# Minibinder variants against a Campylobacterota cofactor biosynthesis domain

The target was a dinitrogenase iron-molybdenum cofactor biosynthesis domain-containing protein from Campylobacterota, possibly a single domain of it.

Target sequence: MLKKRRGKMKIAVPVKTNRENPAVAPLFGKAKWFAFVEDGKITIEENKASGGVRVVDWLLESGVDVLIIQHMGDSPYQILKEYDDVTIFYAGKERITLDEVLKKYEAEELTIVDDTNEHEIIRSH

Starting minibinder, 89 residues: HYTPEEKEIEFDYVRRELKRATTLEEVAEVLAIDMSGDADPADFERYIQIAREALEKKGISPSEYRIIVEPDPKNPGEVIARLIPLNNQ

Computed backbone of the complex, before any changes:
């Protein structure tokens, strides 16, 4: 008996708008909207947090298991890495829609953000 | 607020999408998406100028169209963008 249902992942994605199939927002902590995907249902919620660290608090409190981003600041990244509760996937350098990035996630085509590639994805200073 | 460096990351995404656009309607769609939500209204002139530069690179003069950006009445905080071809200019 597993302690946690591994097939019931909650996914968060920063998005530009709250319309259907929005574009992924390139800047994690500044995105006005986040899409949450759970049990095949997509909901889009307004980001009321002030900056990337507070966004991380919100995502952790929401039970997020997977985060798909393009760029992220160093401080929120270090917090997520310390807690080790959230797997971070990279959506690439090109503009991409929510549907497209979720399709790539399901196809296991997204790269996990880790120590080997973080210097190109995570912004410091 | 975004730092200047963060704004340039956003603008680079806009430039890449505009490079791929092939119609005025597609350019309008890029503007509508990127100028909605977390875009700073103080940067709206910058977004519009980036679109003009992209169209100039495609050989389309500013005299051939008009850009209209207005609030979306159905979606607060979002904009509608239209690029209107100018006939017989």
């Amino acid at each position: 008996m597993l302690k946690k249902r591994r097939g019931k992942m909650k996914i968060a994605v920063p998005v530009k708008t709250n319309r259907e199939n929005p574009a992924v927002a390139p800047l994690f902590g500044k995105a006005k909207w986040f899409a949450f995907v759970e049990d095949g249902k997509i909901t889009i919620e307004e980001n009321k947090a002030s900056g990337g660290v507070r966004v991380v608090d919100w995502l952790l409190e929401s039970g997020v298991d997977v985060l798909i981003i393009q760029h992220m600041g160093d401080s929120p990244y270090q917090i997520l890495k310390e807690y080790d509760d959230v797997t971070i996937f990279y959506a690439g350098k090109e503009r991409i829609t929510l549907d497209e990035v979720l399709k790539k996630y399901e196809a296991e085509e997204l790269t996990i953000v880790d120590d080997t590639n973080e210097h190109e994805i995570i912004r410091s200073h | 607020h975004y730092t200047p460096e963060e704004k340039e990351i956003e603008f680079d995404y806009v430039r890449r999408e505009l490079k791929r656009a092939t119609t005025l309607e597609e350019v309008a769609e890029v503007l509508a998406i990127d100028m909605s939500g977390d875009a700073d209204p103080a940067d709206f002139e910058r977004y519009i100028q980036i679109a003009r530069e992209a169209l100039e690179k495609k050989g389309i003069s500013p005299s051939e169209y008009r850009i209209i950006v207005e609030p979306d009445p159905k979606n607060p905080g979002e904009v509608i963008a239209r690029l209107i071809p100018l006939n017989n200019q």

None of these binders was made or assayed, so all structures and effects on binding are predictions.

## Round 1: M35L and G37E

The binder's M35, in helix 2, had no regular partner on the target, while its loop residue G37 grazed the target's K16, K32 and W33. With M35L and G37E, the model found the design less likely to bind, and the starting design remained the baseline. The variant could not be placed reliably. Glutamate may have been too bulky for the glycine's spot, but the swaps were not tried separately.

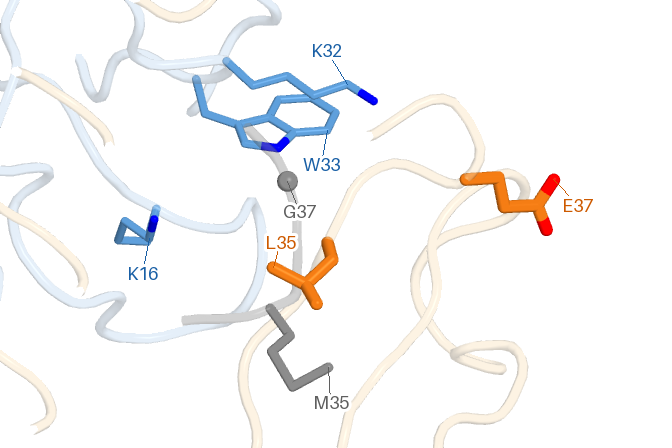
G37E and M35L laid onto the earlier pose, with old side chains in gray, new ones in orange and the target's K16, K32 and W33 in blue. Each close-up shows one of several predicted models, with close polar atoms joined by dashes; the description keeps to bonds found in a majority of the models.

## Round 2: R16H

R16H replaced an arginine in the binder's helix 1 that formed a salt bridge with target E94 and a hydrogen bond to the backbone of target K93. The predicted likelihood of binding hardly moved, and the swap was not kept. Histidine only brushed those residues, suggesting that the arginine's bonds contributed little overall.

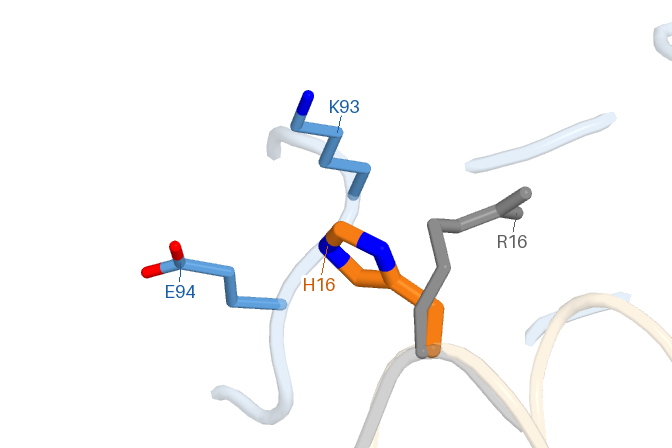
R16H beside target K93 and E94, with the old binder laid onto the new pose.

## Round 3: D34N

In helix 2, the binder's D34 formed a salt bridge with target R95, and D34N removed its charge while preserving its size. By the model, the variant was about as likely to bind as the baseline, which stayed in place. No dependable pose emerged, leaving the asparagine's contacts unknown.

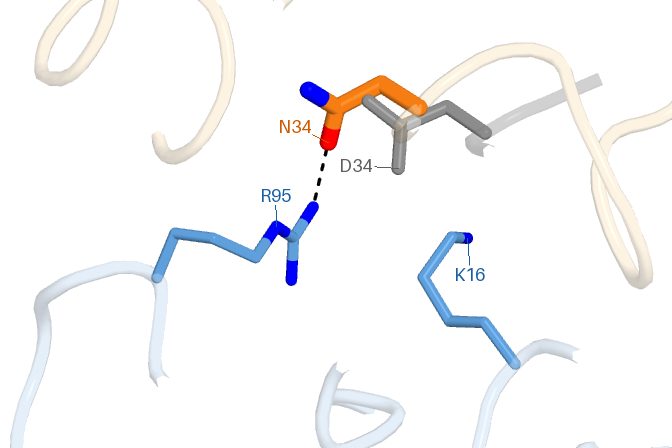
D34N with the target's K16 and R95.

## Round 4: I9Q and D72Y

I9Q changed a helix 1 residue that rested against target L27, H71 and R123, and D72Y changed a loop residue salt-bridged to target R19. Binding became less likely in the model, so both swaps were dropped. The variant's placement was uncertain. Putting a polar amide against the hydrophobic L27 was a plausible cost, though the bulky tyrosine could also have been responsible.

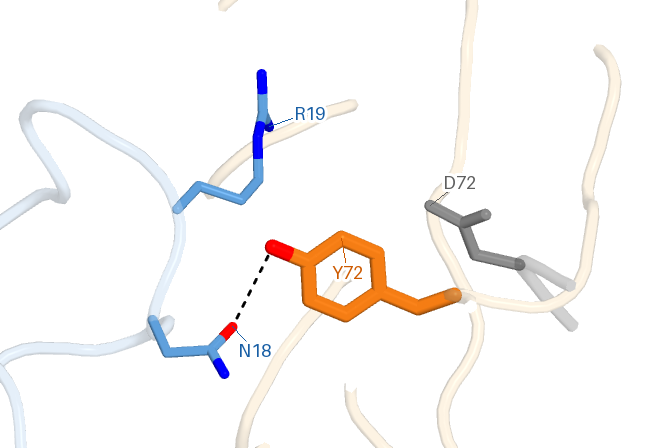
D72Y near the target's N18 and R19.

## Round 5: D34A and D72S

The binder's D34 and D72, which formed salt bridges with target R95 and R19 respectively, became alanine and serine. The model rated this design more likely to bind, and it became the baseline. A34 made only glancing contact with target K16 and R95, and S72 had no lasting partner. These contacts did not explain the gain, although a small, nonpolar alanine may have been easier to accommodate at the interface than aspartate or asparagine.

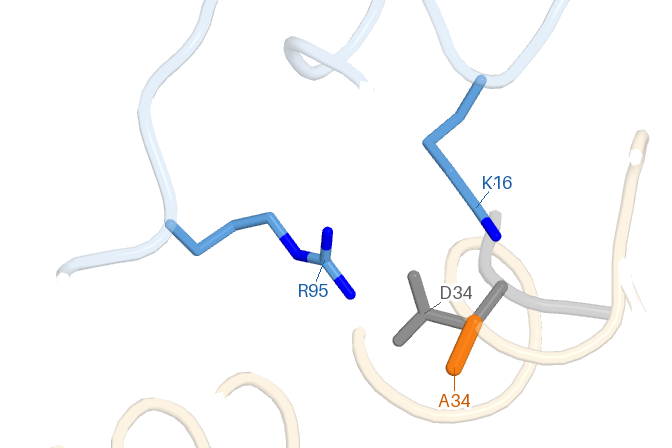
D34A alongside target K16 and R95.

## Round 6: Y13Q

The binder's Y13, in helix 1, lay against target P26, Q70, H71, K93, E94 and R95, and hydrogen-bonded to H71 and the backbone of G92. Y13Q made the design far more likely to bind, by the model, and was carried forward.

Glutamine hydrogen-bonded to target Q70, R95 and the K93 backbone while leaning on E94 and R95. The binder's R16 also regained its salt bridge with E94. The slimmer, flexible side chain probably met these polar groups more comfortably than tyrosine, with its rigid, hydroxyl-tipped ring.

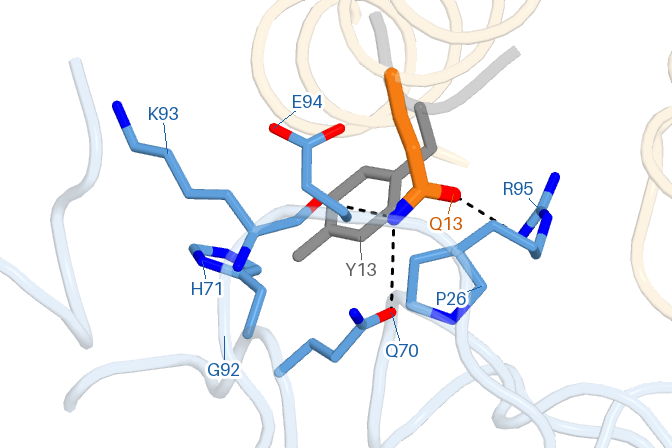
Y13Q among target P26, Q70, H71 and the stretch from G92 to R95.

## Round 7: V30I

V30I added a carbon to a helix 2 side chain that had no consistent contact with the target. Modelled binding was about as likely as before, and valine stayed. Isoleucine did not engage the target either, which probably explained the lack of effect.

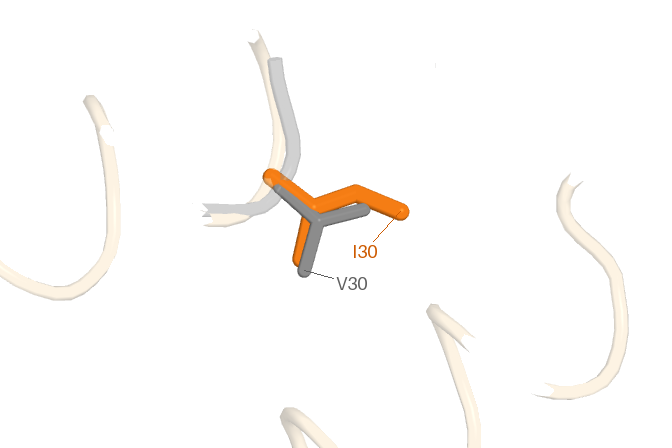
V30I, with no target residue near enough to draw.

## Round 8: E10K and E17R

These swaps reversed two charges on the binder's helix 1. E10 had formed a salt bridge with target K16 and touched P26, while E17 had lain along target R95 and paired with its charge. The variant was far less likely to bind, according to the model, and was discarded. It had no reliable pose, but repulsion from the positive K16 and R95 was a reasonable explanation. Each swap's share remained unknown.

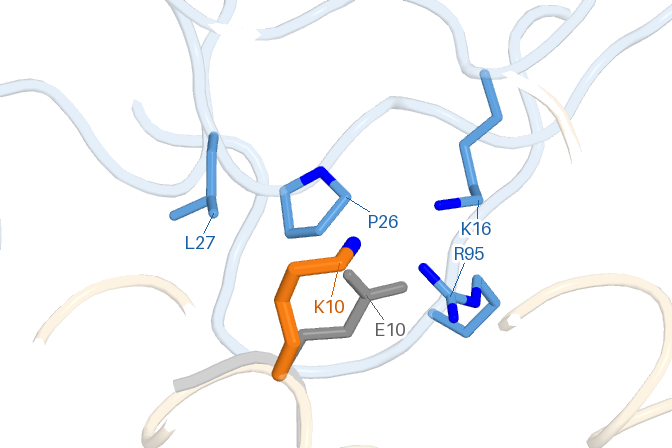
E10K laid onto the earlier pose, with target K16, P26, L27 and R95.

## Round 9: H1W

H1W put tryptophan at the binder's N-terminus, where histidine had no persistent target contact in the baseline. The model saw no real change in the likelihood of binding, so the swap was left out. W1 made a backbone hydrogen bond to target K30, and the binder's Y2 and D38 picked up contacts with target A31, while its E78 lost a hydrogen bond to target T17. A backbone bond needs no particular side chain, so the large ring seemed to add little.

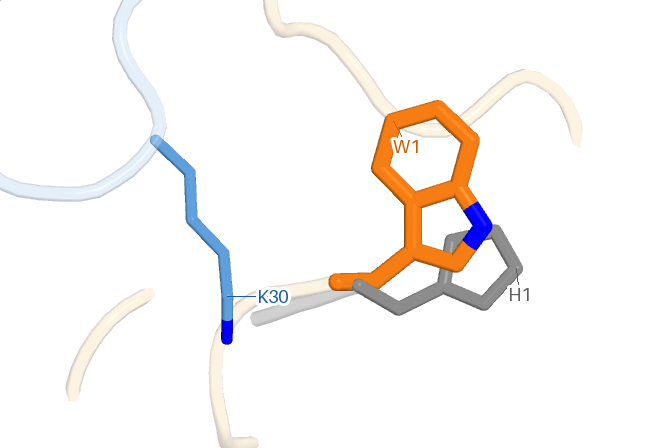
H1W next to target K30.

## Round 10: E10M

E10M exchanged the binder glutamate that paired with target K16 and touched P26 for an uncharged, flexible side chain. Binding was predicted to be more likely, and M10 joined the baseline. Methionine gave up the salt bridge and settled against target P26 and L27. Covering this hydrophobic patch was apparently worth more than the charge pair, perhaps because K16 still had the binder's D38 as a partner.

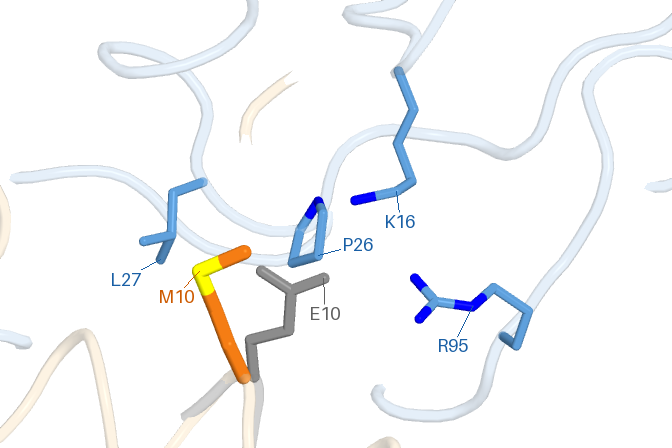
E10M with target K16, P26, L27 and R95.

## Round 11: Q13W and A32E

Q13W replaced the binder glutamine that now hydrogen-bonded to target Q70 and the K93 backbone, and A32E altered a helix 2 position with no regular target contact. Together they left the design about equally likely to bind in the model, and neither was kept.

W13 lay against target P26 and R95 and hydrogen-bonded to Q70. The binder's E6 gained contact with target K30, and its E17 with E94 and the R95 backbone, but its R16 let go of K93. These gains and losses may have cancelled out.

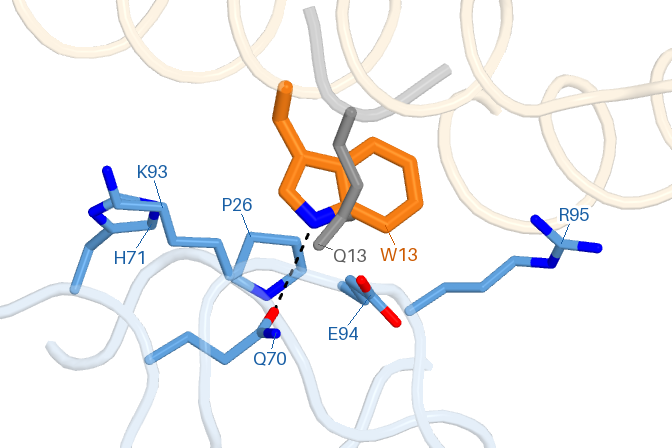
Q13W surrounded by target P26, Q70, H71, K93, E94 and R95.

## Round 12: K7R and V30I

K7R in helix 1 and V30I in helix 2 were conservative swaps of residues that made no sustained contact with the target. The computed likelihood of binding stayed level, and the baseline was retained. Neither new side chain found a target partner, consistent with that result.

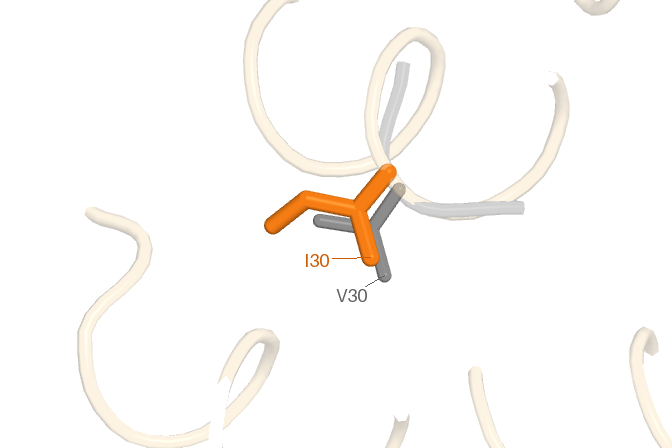
V30I, with no target residue within drawing range.

## Round 13: Q13E

Q13E placed an acid where the binder's amide had hydrogen-bonded to target Q70 and the K93 backbone. The model judged the variant less likely to bind, so glutamine stayed. E13 kept a bond to Q70, rested on target R95 and bonded to its backbone, but the K93 bond was gone. Unlike glutamine, charged glutamate cannot donate a hydrogen bond, and it costs more to withdraw from water; either could have contributed.

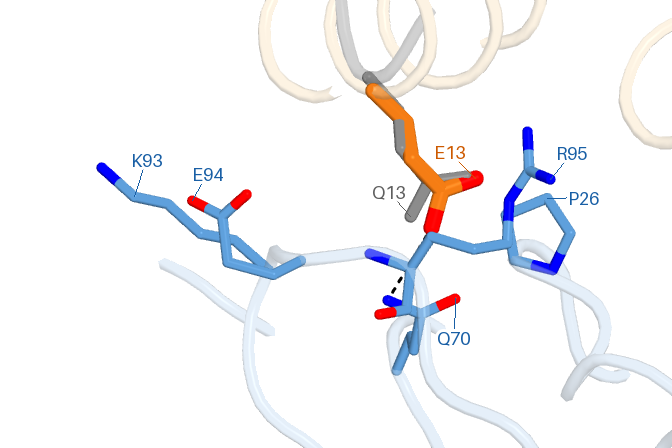
Q13E facing target P26, Q70, K93, E94 and R95.

## Round 14: E17L and I33L

Leucine replaced both the binder's E17, which lay against target R95 in a salt bridge, and its I33, which touched target K16 and R95 from helix 2. By the model, binding became much less likely, and the pair was rejected. No trustworthy pose was obtained. Losing the charge partner of R95, reshaping the side chain beside K16, or both could have caused the drop.

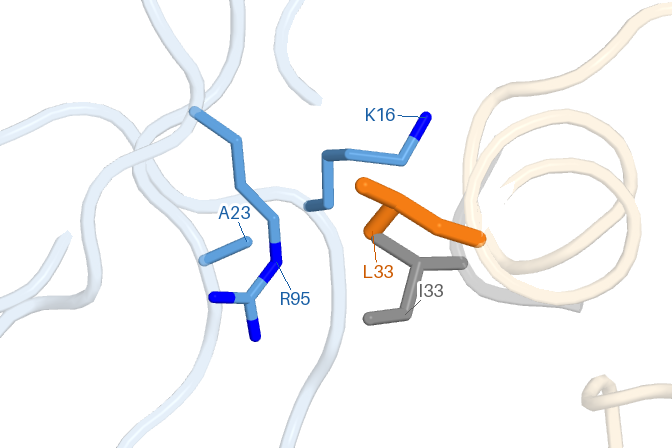
I33L beside target K16, A23 and R95.

## Round 15: D38E and A39K

In the loop after the binder's helix 2, D38E lengthened an acid salt-bridged to target K16, and A39K replaced an alanine that only skimmed that lysine. This variant came out far less likely to bind in the model, and the baseline held.

E38 kept the salt bridge, but K39 sat near the target's similarly charged K32. The binder's M10 lost contact with target P26, as did its I33 with K16. Repulsion, the longer acid or both may have shifted the binder off these contacts.

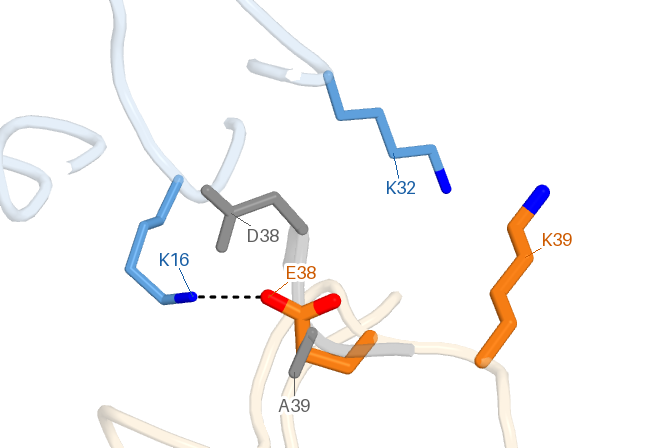
D38E and A39K near target K16 and K32, with the old binder laid onto the new pose.

## Round 16: V30I and S72D

V30I was paired with S72D, which restored the starting aspartate; neither old binder residue had a stable target contact. The design was predicted to be about as likely to bind as the baseline and was not adopted. I30 still had no partner, while D72 recovered its salt bridge with target R19 and the binder's E78 lost its hydrogen bond to T17. The apparent indifference of position 72 pointed to D34A as the useful swap in round 5, although the baseline had since changed.

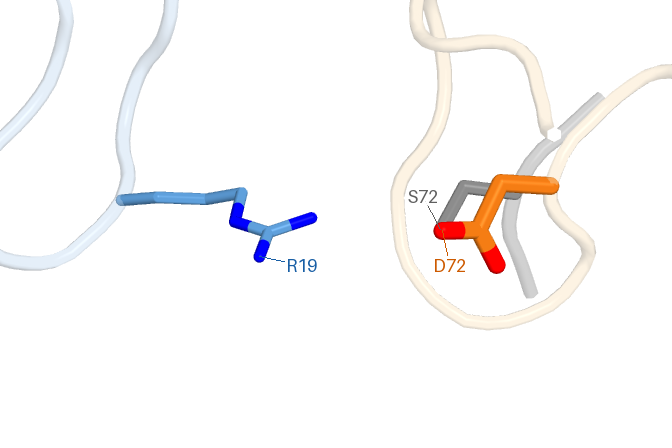
S72D opposite target R19.

## Round 17: R16E

R16E reversed the charge of a binder arginine that touched target K93 and E94, bonding to the backbone of the first and forming a salt bridge with the second. It also sat near the positive charge of K93. In the model, the likelihood of binding was essentially unchanged, and arginine was retained. E16 made no lasting contact. Attraction to E94 and repulsion from K93 may have roughly balanced, which would also fit the result for R16H.

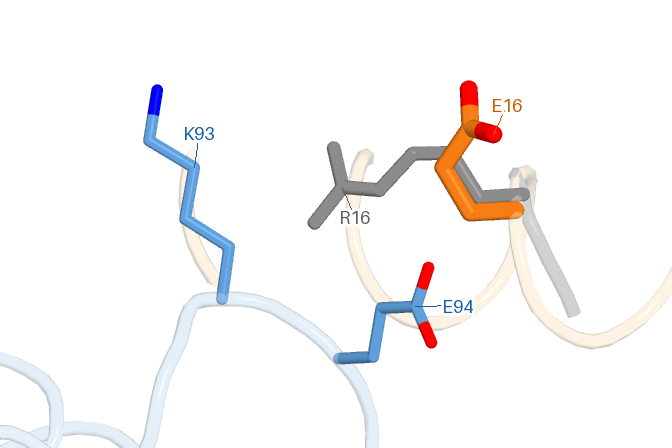
R16E with target K93 and E94.

## Round 18: K7R and Q13F

K7R changed a binder lysine with no regular target partner, and Q13F removed the amide that bonded to target Q70 and the K93 backbone. The model found this pair more likely to bind, making it the baseline.

F13 rested on target P26 and R95, while R7 remained unengaged. The binder's E6 gained contact with target K30, and its E17 with E94 and the R95 backbone. Its R16 moved away from the charge of K93 and lost its hold on E94. Since K7R had made no evident difference in round 12, Q13F was the likelier cause. Phenylalanine may have offered a useful nonpolar face without tyrosine's hydroxyl or tryptophan's bulk, though tyrosine was only assessed before E10M.

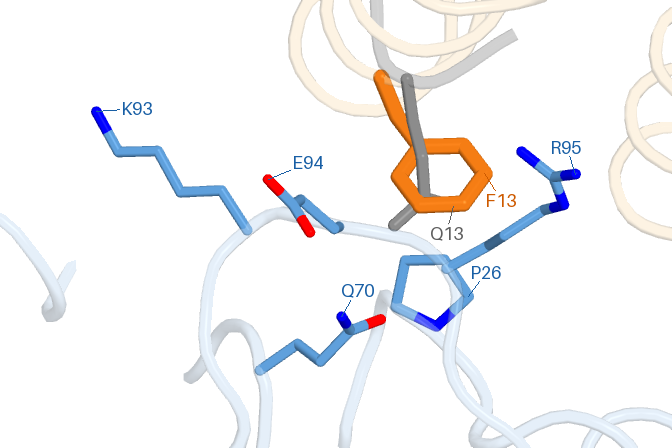
Q13F among target P26, Q70, K93, E94 and R95.

## The combined swaps: K7R, E10M, Y13F, D34A and D72S

The round 18 design was the best overall. By the model, it was far more likely to bind than the starting design, and its interface was predicted with confidence.

Final sequence: HYTPEEREIMFDFVRRELKRATTLEEVAEVLAIAMSGDADPADFERYIQIAREALEKKGISPSEYRIIVEPSPKNPGEVIARLIPLNNQ

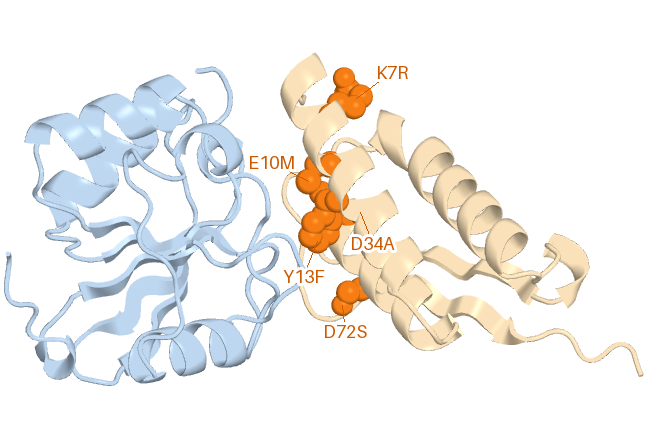
The whole final complex, with the target in pale blue, the binder in pale orange and side chains that differ from the start as orange spheres.

## What the predictions favored

The predictions favored nonpolar cover for the target's P26 and L27, supplied by the binder's Y2, I9, M10 and F13. At position 10, methionine outranked a salt-bridging glutamate. Position 13 did best with phenylalanine, followed by glutamine or tryptophan, although both of those rings arrived with a second swap. Glutamate there fell behind glutamine, and tyrosine far behind.

Around that patch, the preferred design met the target's positive residues with acids: binder E6 paired with K30, D38 with K16, E78 with R19, and E17, E26 and E29 with R95. The binder's I33 lay against target K16, A23 and R95, and a small alanine appeared to suit position 34. Not every salt bridge mattered, since binder positions 16 and 72 tolerated change, as did 1, 7 and 30.

The changes to avoid, all seen only in pairs, were positive charges at binder positions 10 and 17, leucines at 17 and 33, and a longer acid at 38 with lysine at 39. Smaller predicted losses followed I9Q with D72Y and M35L with G37E. Overall, the model preferred a hydrophobic center bordered by well-placed acids, with no added positive charge facing the target's K16, K32 or R95.